Designing a nanobody against the phage anti-repressor AntB

The target was the phage anti-repressor protein AntB, from Gammaproteobacteria: MDILDREAEKSAIPPQPHIQPQFTAEDIILLCYVQLWMEKAQQLSKQLYPVMRELNSDYYGKLFDLAYETRHITNRTRDTLLREAAKLDPANYTVHRARSMLAQLRARQFEF

The starting nanobody, numbered sequentially along its chain, was: EVQLVESGGGLVRAGGSLRLSCAASLRTSSFTIPIMGWFRQDPGKEREFVAAIFWQDGKTSYPDSVKGRFTISKDNARNAVYLQMNNLKPEDTAVYYCAVIVVDFSRGAVYRYWGQGTQVTVSS

Co-folded model of the target and the binder:
Amino acid sequence: MDILDREAEKSAIPPQPHIQPQFTAEDIILLCYVQLWMEKAQQLSKQLYPVMRELNSDYYGKLFDLAYETRHITNRTRDTLLREAAKLDPANYTVHRARSMLAQLRARQFEF
Amino acid sequence: EVQLVESGGGLVRAGGSLRLSCAASLRTSSFTIPIMGWFRQDPGKEREFVAAIFWQDGKTSYPDSVKGRFTISKDNARNAVYLQMNNLKPEDTAVYYCAVIVVDFSRGAVYRYWGQGTQVTVSS
């Protein structure tokens, strides 16, 4: 009798605990600001690198990399951050104050 | 707009020196980065970079063809740059253009302004 109960207990795989990172609304908004400014820097670098090549500047390669080689990363992070920001409560004070920045990020308005 | 006034070209023997000057009517703002410099052009060829100076920190850049012989400098008070050309060679013969390059963050644009050019002729 007790053996059957022990085998049933042994056959069960205990559930593993799930731990997920927690980000506040303020954390997500901060990351959205970082995202926006990184994309502004990429746009500026796109305008600058041809000038740096023309001027034989050591910065040509670095600006090219910033303008183009980091783009696949910031495309992915932009999508993730906008998805997470859309989950936030619009009445939250920090979220409300950031509405202009979020609109720029959604519209890809990276000019100054 | 940026206005450019160049001077200092002429005829010189090989091994000689010339000093080019360029004054610009620069209007700076927190949203612009001005770079001043010199380019040169032989007839029928594309403009060739000669020297540049970044206005804010004074960093300079040169191609290998003139490095060690040419020196660009600036005068902040006059918004002017100078090109000291030493040990001139016949292959340095060209029209020399002063240039101002303005990176404008607020408009997302790069503007290039050119002077009228000054002839430099180096005879053997």
């Amino acid at each position: 009798m007790d053996i059957l109960d022990r085998e049933a207990e042994k056959s069960a795989i205990p559930p593993q605990p799930h731990i997920q990172p927690q980000f506040t609304a303020e954390d997500i908004i901060l990351l959205c600001y970082v995202q926006l400014w990184m994309e502004k820097a990429q746009q500026l670098s796109k305008q600058l690198y041809p000038v740096m090549r023309e001027l034989n500047s050591d910065y040509y390669g670095k600006l090219f990399d910033l303008a183009y080689e980091t783009r696949h990363i910031t495309n992915r992070t932009r999508d993730t951050l906008l998805r997470e920001a859309a989950k936030l409560d619009p009445a939250n004070y920090t979220v409300h104050r950031a509405r202009s920045m979020l609109a720029q990020l959604r519209a890809r308005q990276f000019e100054f | 707009e940026v206005q450019l006034v160049e001077s200092g070209g002429g005829l010189v023997r090989a091994g000689g020196s010339l000093r080019l000057s360029c004054a610009a009517s620069l209007r700076t703002s927190s949203f612009t980065i001005p770079i001043m410099g010199w380019f040169r052009q032989d007839p029928g060829k594309e403009r060739e970079f000669v020297a540049a100076i970044f206005w804010q920190d004074g960093k300079t850049s040169y191609p290998d063809s003139v490095k060690g012989r040419f020196t660009i400098s600036k005068d902040n008070a006059r918004n002017a740059v100078y090109l000291q050309m030493n040990n001139l060679k016949p292959e340095d013969t060209a029209v020399y253009y002063c240039a101002v390059i303005v990176v404008d963050f607020s408009r997302g644009a790069v503007y290039r302004y050119w002077g009228q050019g000054t002839q430099v002729t180096v005879s053997s």

Every structure and binding outcome here came from computation rather than experiment.

Step 1. The starting nanobody was the first template, meaning the best design so far. It received A52I+F54W in CDR2 and R112V in CDR3. The old residues had no assignable contacts, because the template had no reliable position on AntB. The mutations were expected to hurt binding and were dropped. The extra hydrophobic bulk brought no dependable pose either.

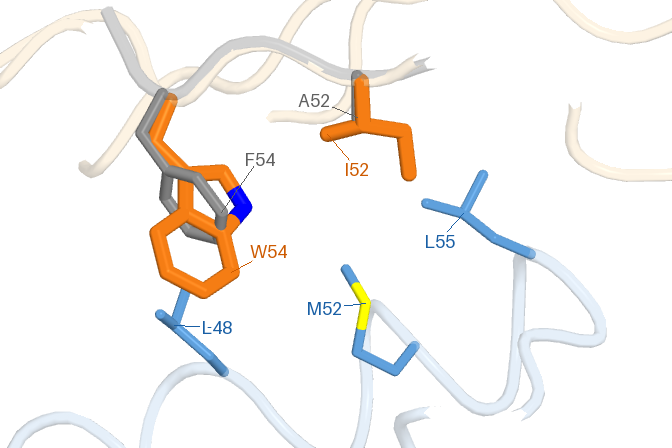
Binder mutations F54W and A52I are overlaid near target L48, M52 and L55, with old side chains gray, new ones orange and target residues blue. These views use one predicted model apiece and draw its polar contacts as dashes; the text counts only contacts that most of the models share.

Step 2. Next came I35R in CDR1 with G108S+R112Y in CDR3, again at positions with no known partners. This set was also expected to hurt, so the template stayed. In effect, a positive charge had moved from one loop to another, but with the placement still uncertain, no contact could explain the result.

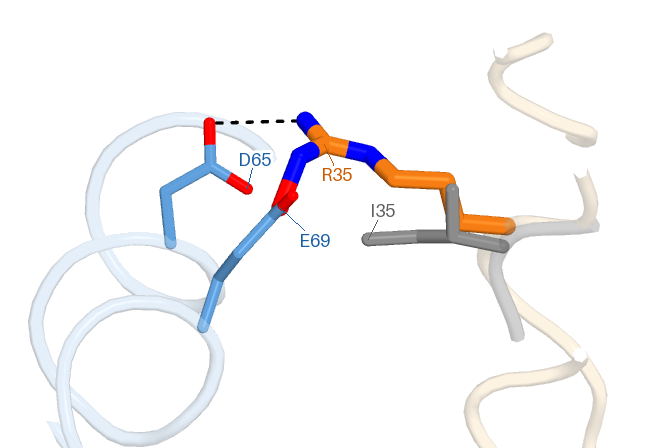
Binder mutation I35R is overlaid near target D65 and E69.

Step 3. F54L+F105Y changed two phenylalanines of the unplaced template, making one aliphatic and giving the other a hydroxyl. The pair was expected to hurt and was set aside. The model still could not place the nanobody, leaving the cause open.

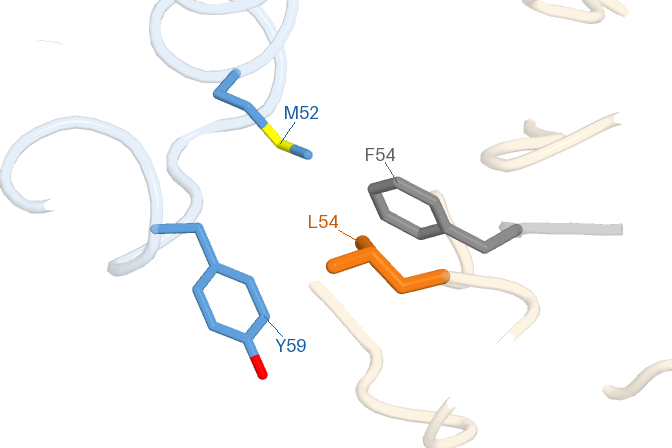
Binder mutation F54L is shown with target M52 and Y59.

Step 4. F54I+F105S+S106R removed both of those rings and added a charge to CDR3, with the old contacts still unknown. Once more the mutations were expected to hurt, and the starting sequence remained the template. No trustworthy interface emerged to show why.

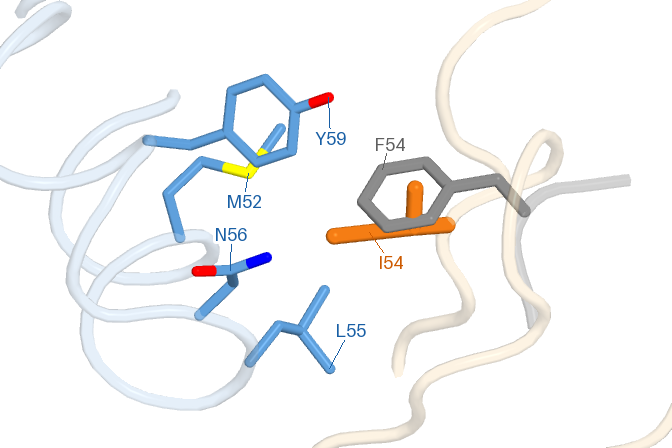
Binder mutation F54I is shown with target M52, L55, N56 and Y59.

Step 5. A52V+G108I put branched hydrophobic side chains in place of two small residues, in CDR2 and CDR3, neither with an established contact. The pair was expected to help, and it became the template. Now there was a credible pose. Binder V52 rested against target L55, while binder I108 lay against target K40, Q43, L44 and F110 and made a backbone hydrogen bond to target Q47. The added carbon probably anchored two loops on a largely helical surface, where even lysine and glutamine offer nonpolar stems to lean on.

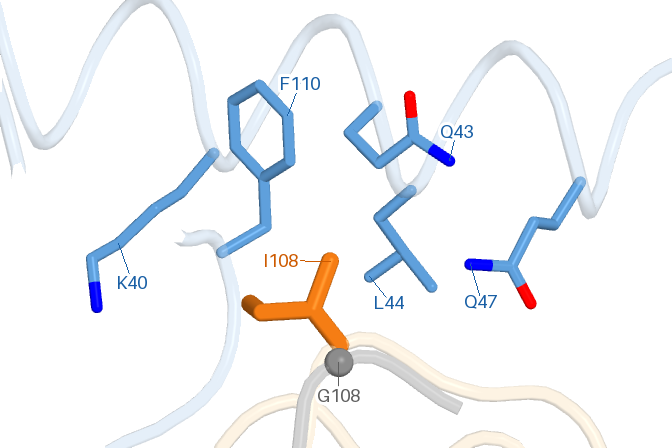
Binder mutation G108I is overlaid near target K40, Q43, L44, Q47 and F110.

Step 6. A109L+R112N altered CDR3, where A109 grazed target L44 and Q47 and R112 formed a salt bridge with target E54. The mutations were expected to hurt badly and were discarded. The pose became unreliable. Asparagine is too short and lacks the charge to replace that arginine, and leucine may have crowded the helix, but the two effects could not be separated.

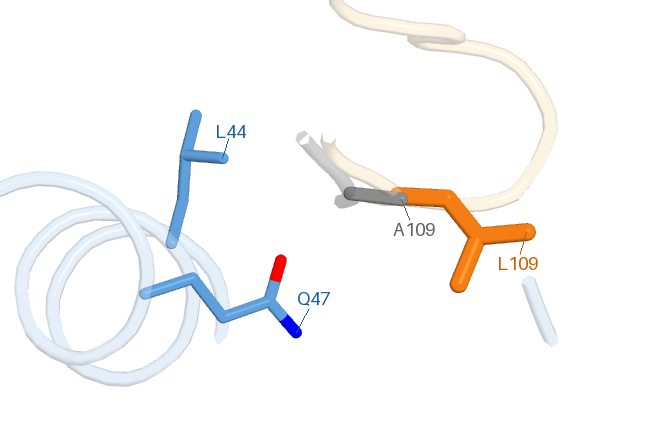
Binder mutation A109L is shown with target L44 and Q47.

Step 7. S106L+I108G stayed in CDR3. Binder S106 only brushed target F112, whereas I108 covered target K40, Q43, L44 and F110 and bonded to Q47. This pair was expected to hurt, so it was not kept. Leucine still just brushed F112, and glycine retained only the backbone bond. Binder V103 and V110 also lost their packing against target L44 and L48, respectively. CDR2 gained contacts with target N56, S57 and Y59, but these apparently could not replace the hydrophobic grip of CDR3.

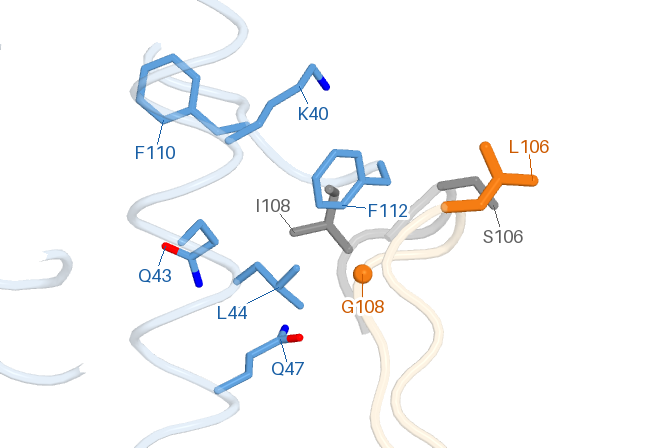
Binder mutations I108G and S106L are shown with target K40, Q43, L44, Q47, F110 and F112.

Step 8. F54I+I108M+V110T reached three contact residues. Binder F54 leaned on target M52, I108 occupied its patch around target K40 and L44, and V110 lay against target Q47 and L48, with a backbone hydrogen bond to Q47. Together they were expected to hurt severely, and the template held. No convincing pose survived. Losing a ring, making one side chain more flexible and putting a hydroxyl beside a leucine could each have contributed.

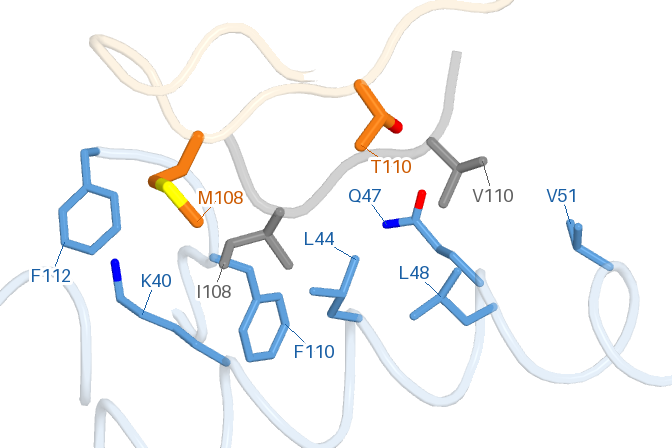
Binder mutations I108M and V110T are overlaid near target K40, L44, Q47, L48, V51, F110 and F112.

Step 9. V52M+D104W enlarged two residues: V52 in CDR2, which touched target L55, and D104 in CDR3, which skimmed target L44. The changes were expected to hurt a great deal and were abandoned. The nanobody could no longer be placed with confidence, perhaps because one or both of the larger side chains had too little room.

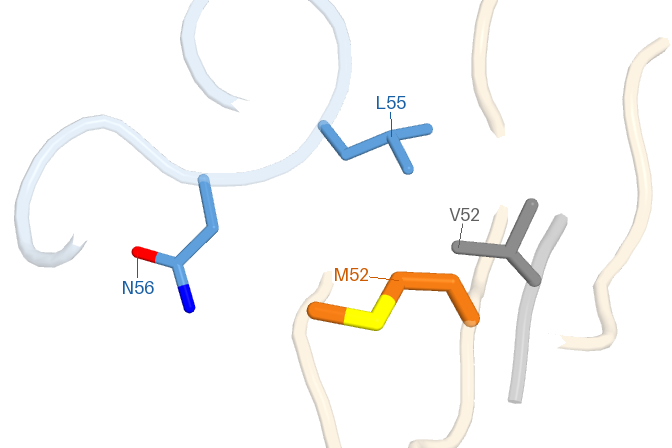
Binder mutation V52M is shown with target L55 and N56.

Step 10. I35L+F54Y+I108T changed one residue in each CDR. Binder I35 met target L55, F54 met target M52, and I108 sat on target K40, Q43, L44 and F110. Chemically modest as they were, these mutations were expected to hurt heavily, and none was kept. The pose was again uncertain. Two new hydroxyls at nonpolar contacts may have been costly to bury, and leucine branches differently from isoleucine.

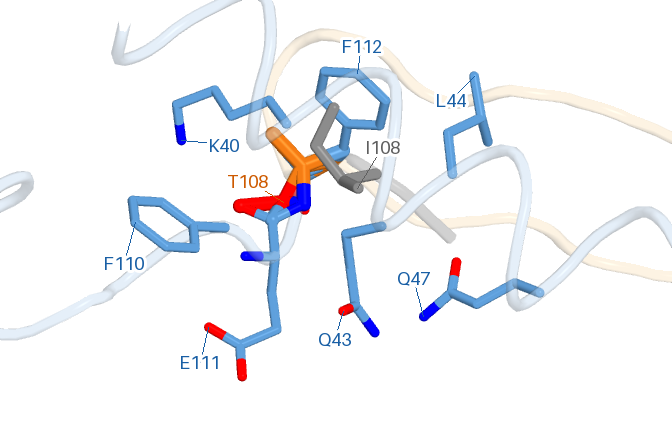
Binder mutation I108T is shown with target K40, Q43, L44, Q47 and F110 to F112.

Step 11. S106Y+R112E replaced the CDR3 serine that grazed target F112 and the arginine paired with target E54. The combination was expected to hurt, leaving the template unchanged. Tyrosine made no more of F112 than serine had, and glutamate found no lasting partner. The likeliest cost was the lost salt bridge, with a negative charge now near an acidic target residue.

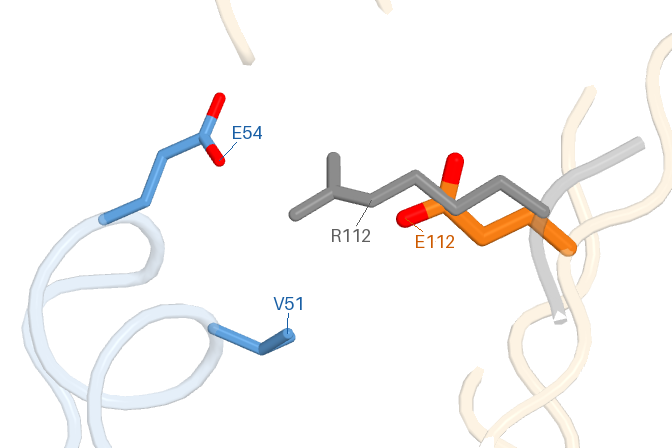
Binder mutation R112E is shown with target V51 and E54.

Step 12. V52L+F54I+F105M exchanged hydrophobic residues for other hydrophobic residues. Binder V52 had contacted target L55, F54 target M52, and F105 target L44. The trio was expected to hurt sharply and was rejected. With no reliable pose left, it seemed that this surface needed particular shapes as well as nonpolar character, though no single mutation could be blamed.

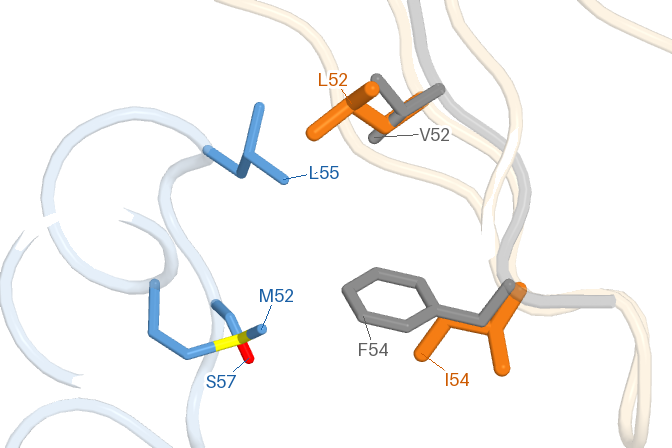
Binder mutations F54I and V52L are overlaid near target M52, L55 and S57.

Step 13. I101D+R107Y changed CDR3, where I101 rested on target V51 and R107 lightly touched target E111. Here the mutations were expected to hurt greatly, and the template stood. The model lost its dependable placement. A carboxylate facing a valine would give up water without gaining a partner, and removing the arginine may have added to the cost.

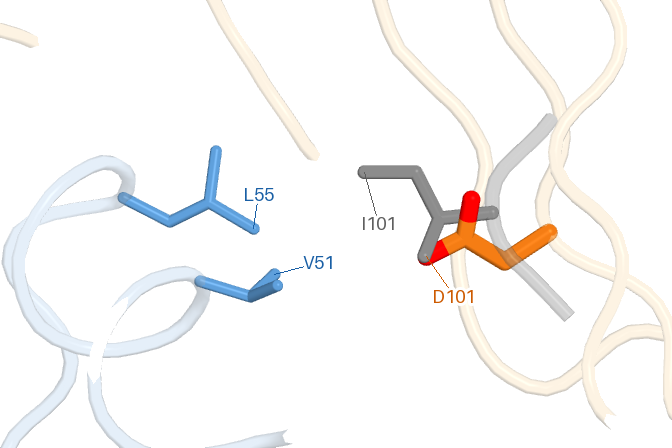
Binder mutation I101D is overlaid near target V51 and L55.

Step 14. F54V+S61L altered CDR2, where F54 lay on target M52 and S61 formed a hydrogen bond to the backbone of target L55. The pair was expected to hurt badly and went no further. No secure pose remained. Valine lacks the reach of the ring, and a leucine side chain cannot make the serine's bond, so either loss could have mattered.

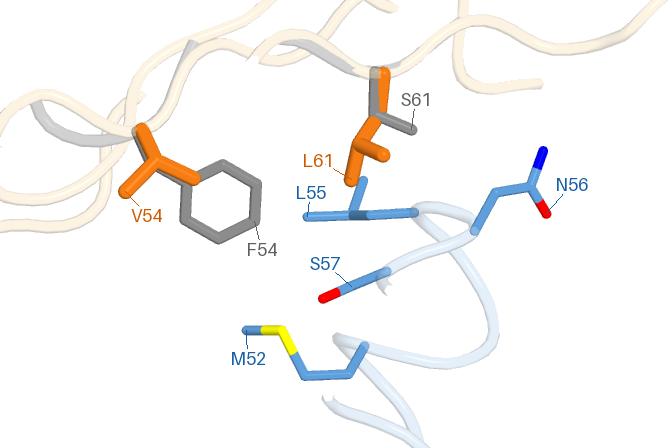
Binder mutations S61L and F54V are overlaid near target M52, L55, N56 and S57.

Step 15. P34I+V102T+I108L combined two positions without persistent contacts, P34 in CDR1 and V102 in CDR3, with the isoleucine on target K40, Q43, L44 and F110. This set was expected to help, and all three mutations entered the template. Binder I34 just reached target L48, and T102 had no lasting contact. Binder L108 kept target K40, F110 and the backbone bond to Q47, but no longer packed against Q43 or L44. Binder I101, V103 and F105 lost packing against target V51, L48 and L44, respectively. The contacts did not explain the gain, although a change in loop shape might have.

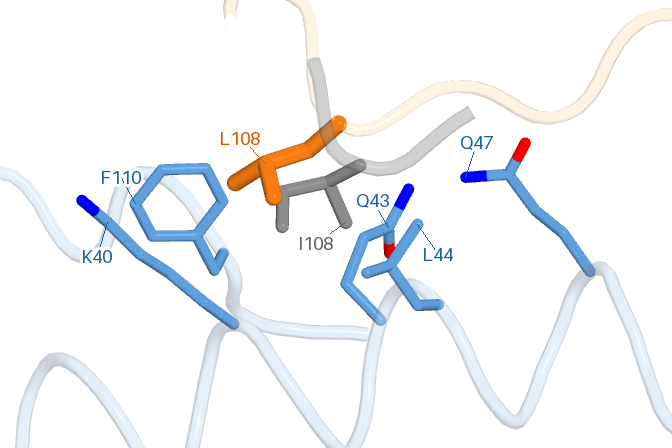
Binder mutation I108L is shown with target K40, Q43, L44, Q47 and F110.

Step 16. S30P+D57G+L108V again spanned the three CDRs. Binder S30 had no regular partner, D57 skimmed target Y59, and L108 touched target K40 and F110 while bonding to Q47. The set was expected to make little difference, so the template was retained. Neither proline nor glycine held a contact. Binder V108 added packing against target Q43 and L44, and F105 returned to L44. Valine thus seemed to fit, with any benefit perhaps offset by the other two mutations.

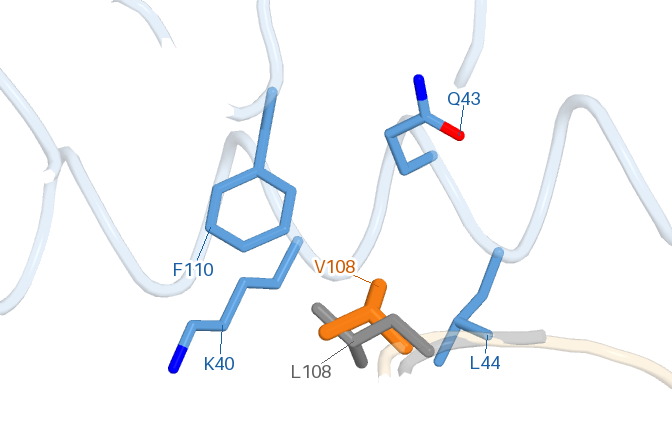
Binder mutation L108V is shown with target K40, Q43, L44 and F110.

Step 17. D104S+L108I changed a CDR3 aspartate that by now had no stable contact, along with the leucine on target K40 and F110. The pair was expected to help and was carried forward. Binder I108 recovered target Q43 and L44 and kept the Q47 bond, F105 settled back against target L44, and S104 grazed that same leucine. As with valine, branching close to the backbone appeared to suit position 108. Removing a charge near the hydrophobic patch may also have contributed, but neither mutation was tested alone.

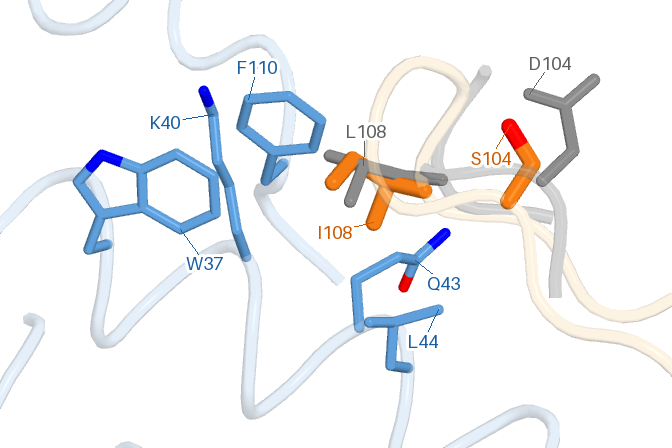
Binder mutations L108I and D104S are shown with target W37, K40, Q43, L44 and F110.

Step 18. I34T+F54Y+D57N altered CDR1 and CDR2. Binder I34 was just in reach of target L48, F54 lay against target M52 and S57, and D57 brushed target Y59. These mutations were expected to hurt severely and were left behind. The pose became doubtful, as it had when F54Y appeared in step 10. That cast suspicion on the added hydroxyl, although other mutations accompanied it both times.

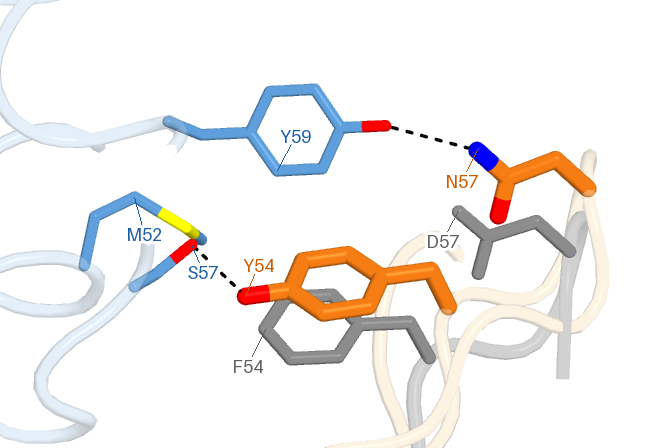
Binder mutations F54Y and D57N are shown with target M52, S57 and Y59.

Step 19. S61M+R112W replaced two polar contacts, the CDR2 hydrogen bond to the backbone of target L55 and the CDR3 salt bridge to target E54. The exchange was expected to hurt a great deal, and the template stayed. Binder M61 did pack against target L55 and S57, and W112 against target V51. However, both polar interactions were gone, binder I35 lost target M52 and L55, and framework residue F49 lost target N56. The bulkier side chains probably made their contacts at the expense of the surrounding fit.

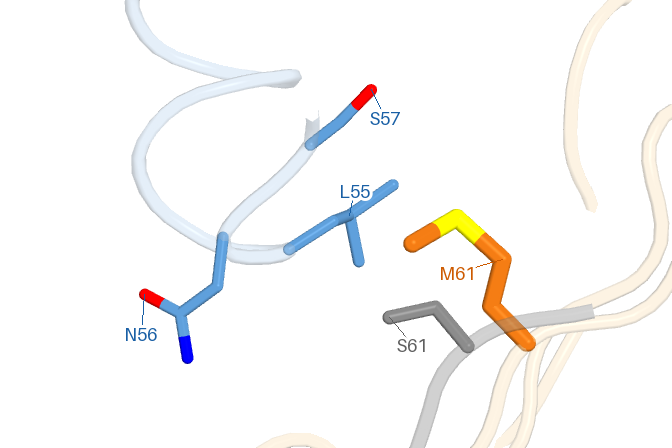
Binder mutation S61M is shown with target L55, N56 and S57.

The best design overall came from step 17 and carried P34I+A52V+V102T+D104S+G108I. It was predicted to bind far better than the start, with moderate confidence in its interface. Its sequence was: EVQLVESGGGLVRAGGSLRLSCAASLRTSSFTIIIMGWFRQDPGKEREFVAVIFWQDGKTSYPDSVKGRFTISKDNARNAVYLQMNNLKPEDTAVYYCAVITVSFSRIAVYRYWGQGTQVTVSS

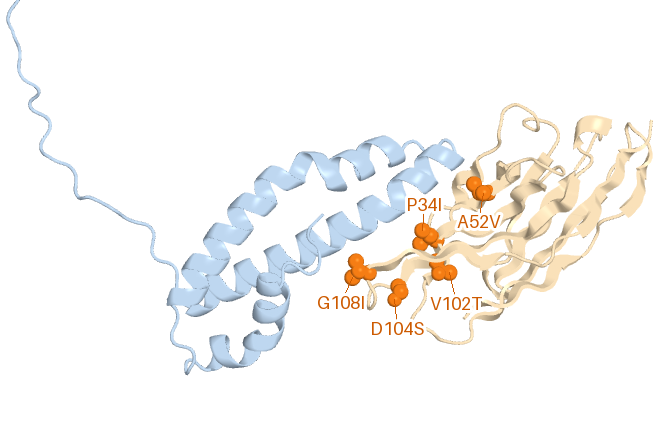
The final complex is shown with the target pale blue, the binder pale orange and the side chains that differ from the start as orange spheres.

The predictions favored a binder that covered two neighboring, mostly hydrophobic patches of AntB. On the first, CDR3 supplied a branched aliphatic side chain at 108, isoleucine in the best design, against target K40, Q43, L44 and F110. Binder V103 and F105 joined it on target L44, and binder V110 covered target Q47 and L48. Backbone hydrogen bonds from binder positions 108 and 110 held the loop to target Q47.

On the second patch, the predictions favored compact V52 and I35 against target L55, with I35 and the plain aromatic ring of binder F54 against target M52. Framework F49 added contacts with target E54, L55 and N56. Two polar residues completed the fit: a small hydrogen-bond donor, binder S61, for the backbone of target L55, and a long positive side chain, binder R112, for target E54.

Because mutations always came in groups, the warnings for individual positions remained inferences. The predictions disfavored glycine at binder position 108, side chains larger than valine at 52, every replacement tried for F54, and new hydroxyls or charges facing the nonpolar patches. They also argued against trading S61 or R112 for hydrophobic bulk, even when that bulk made contacts of its own.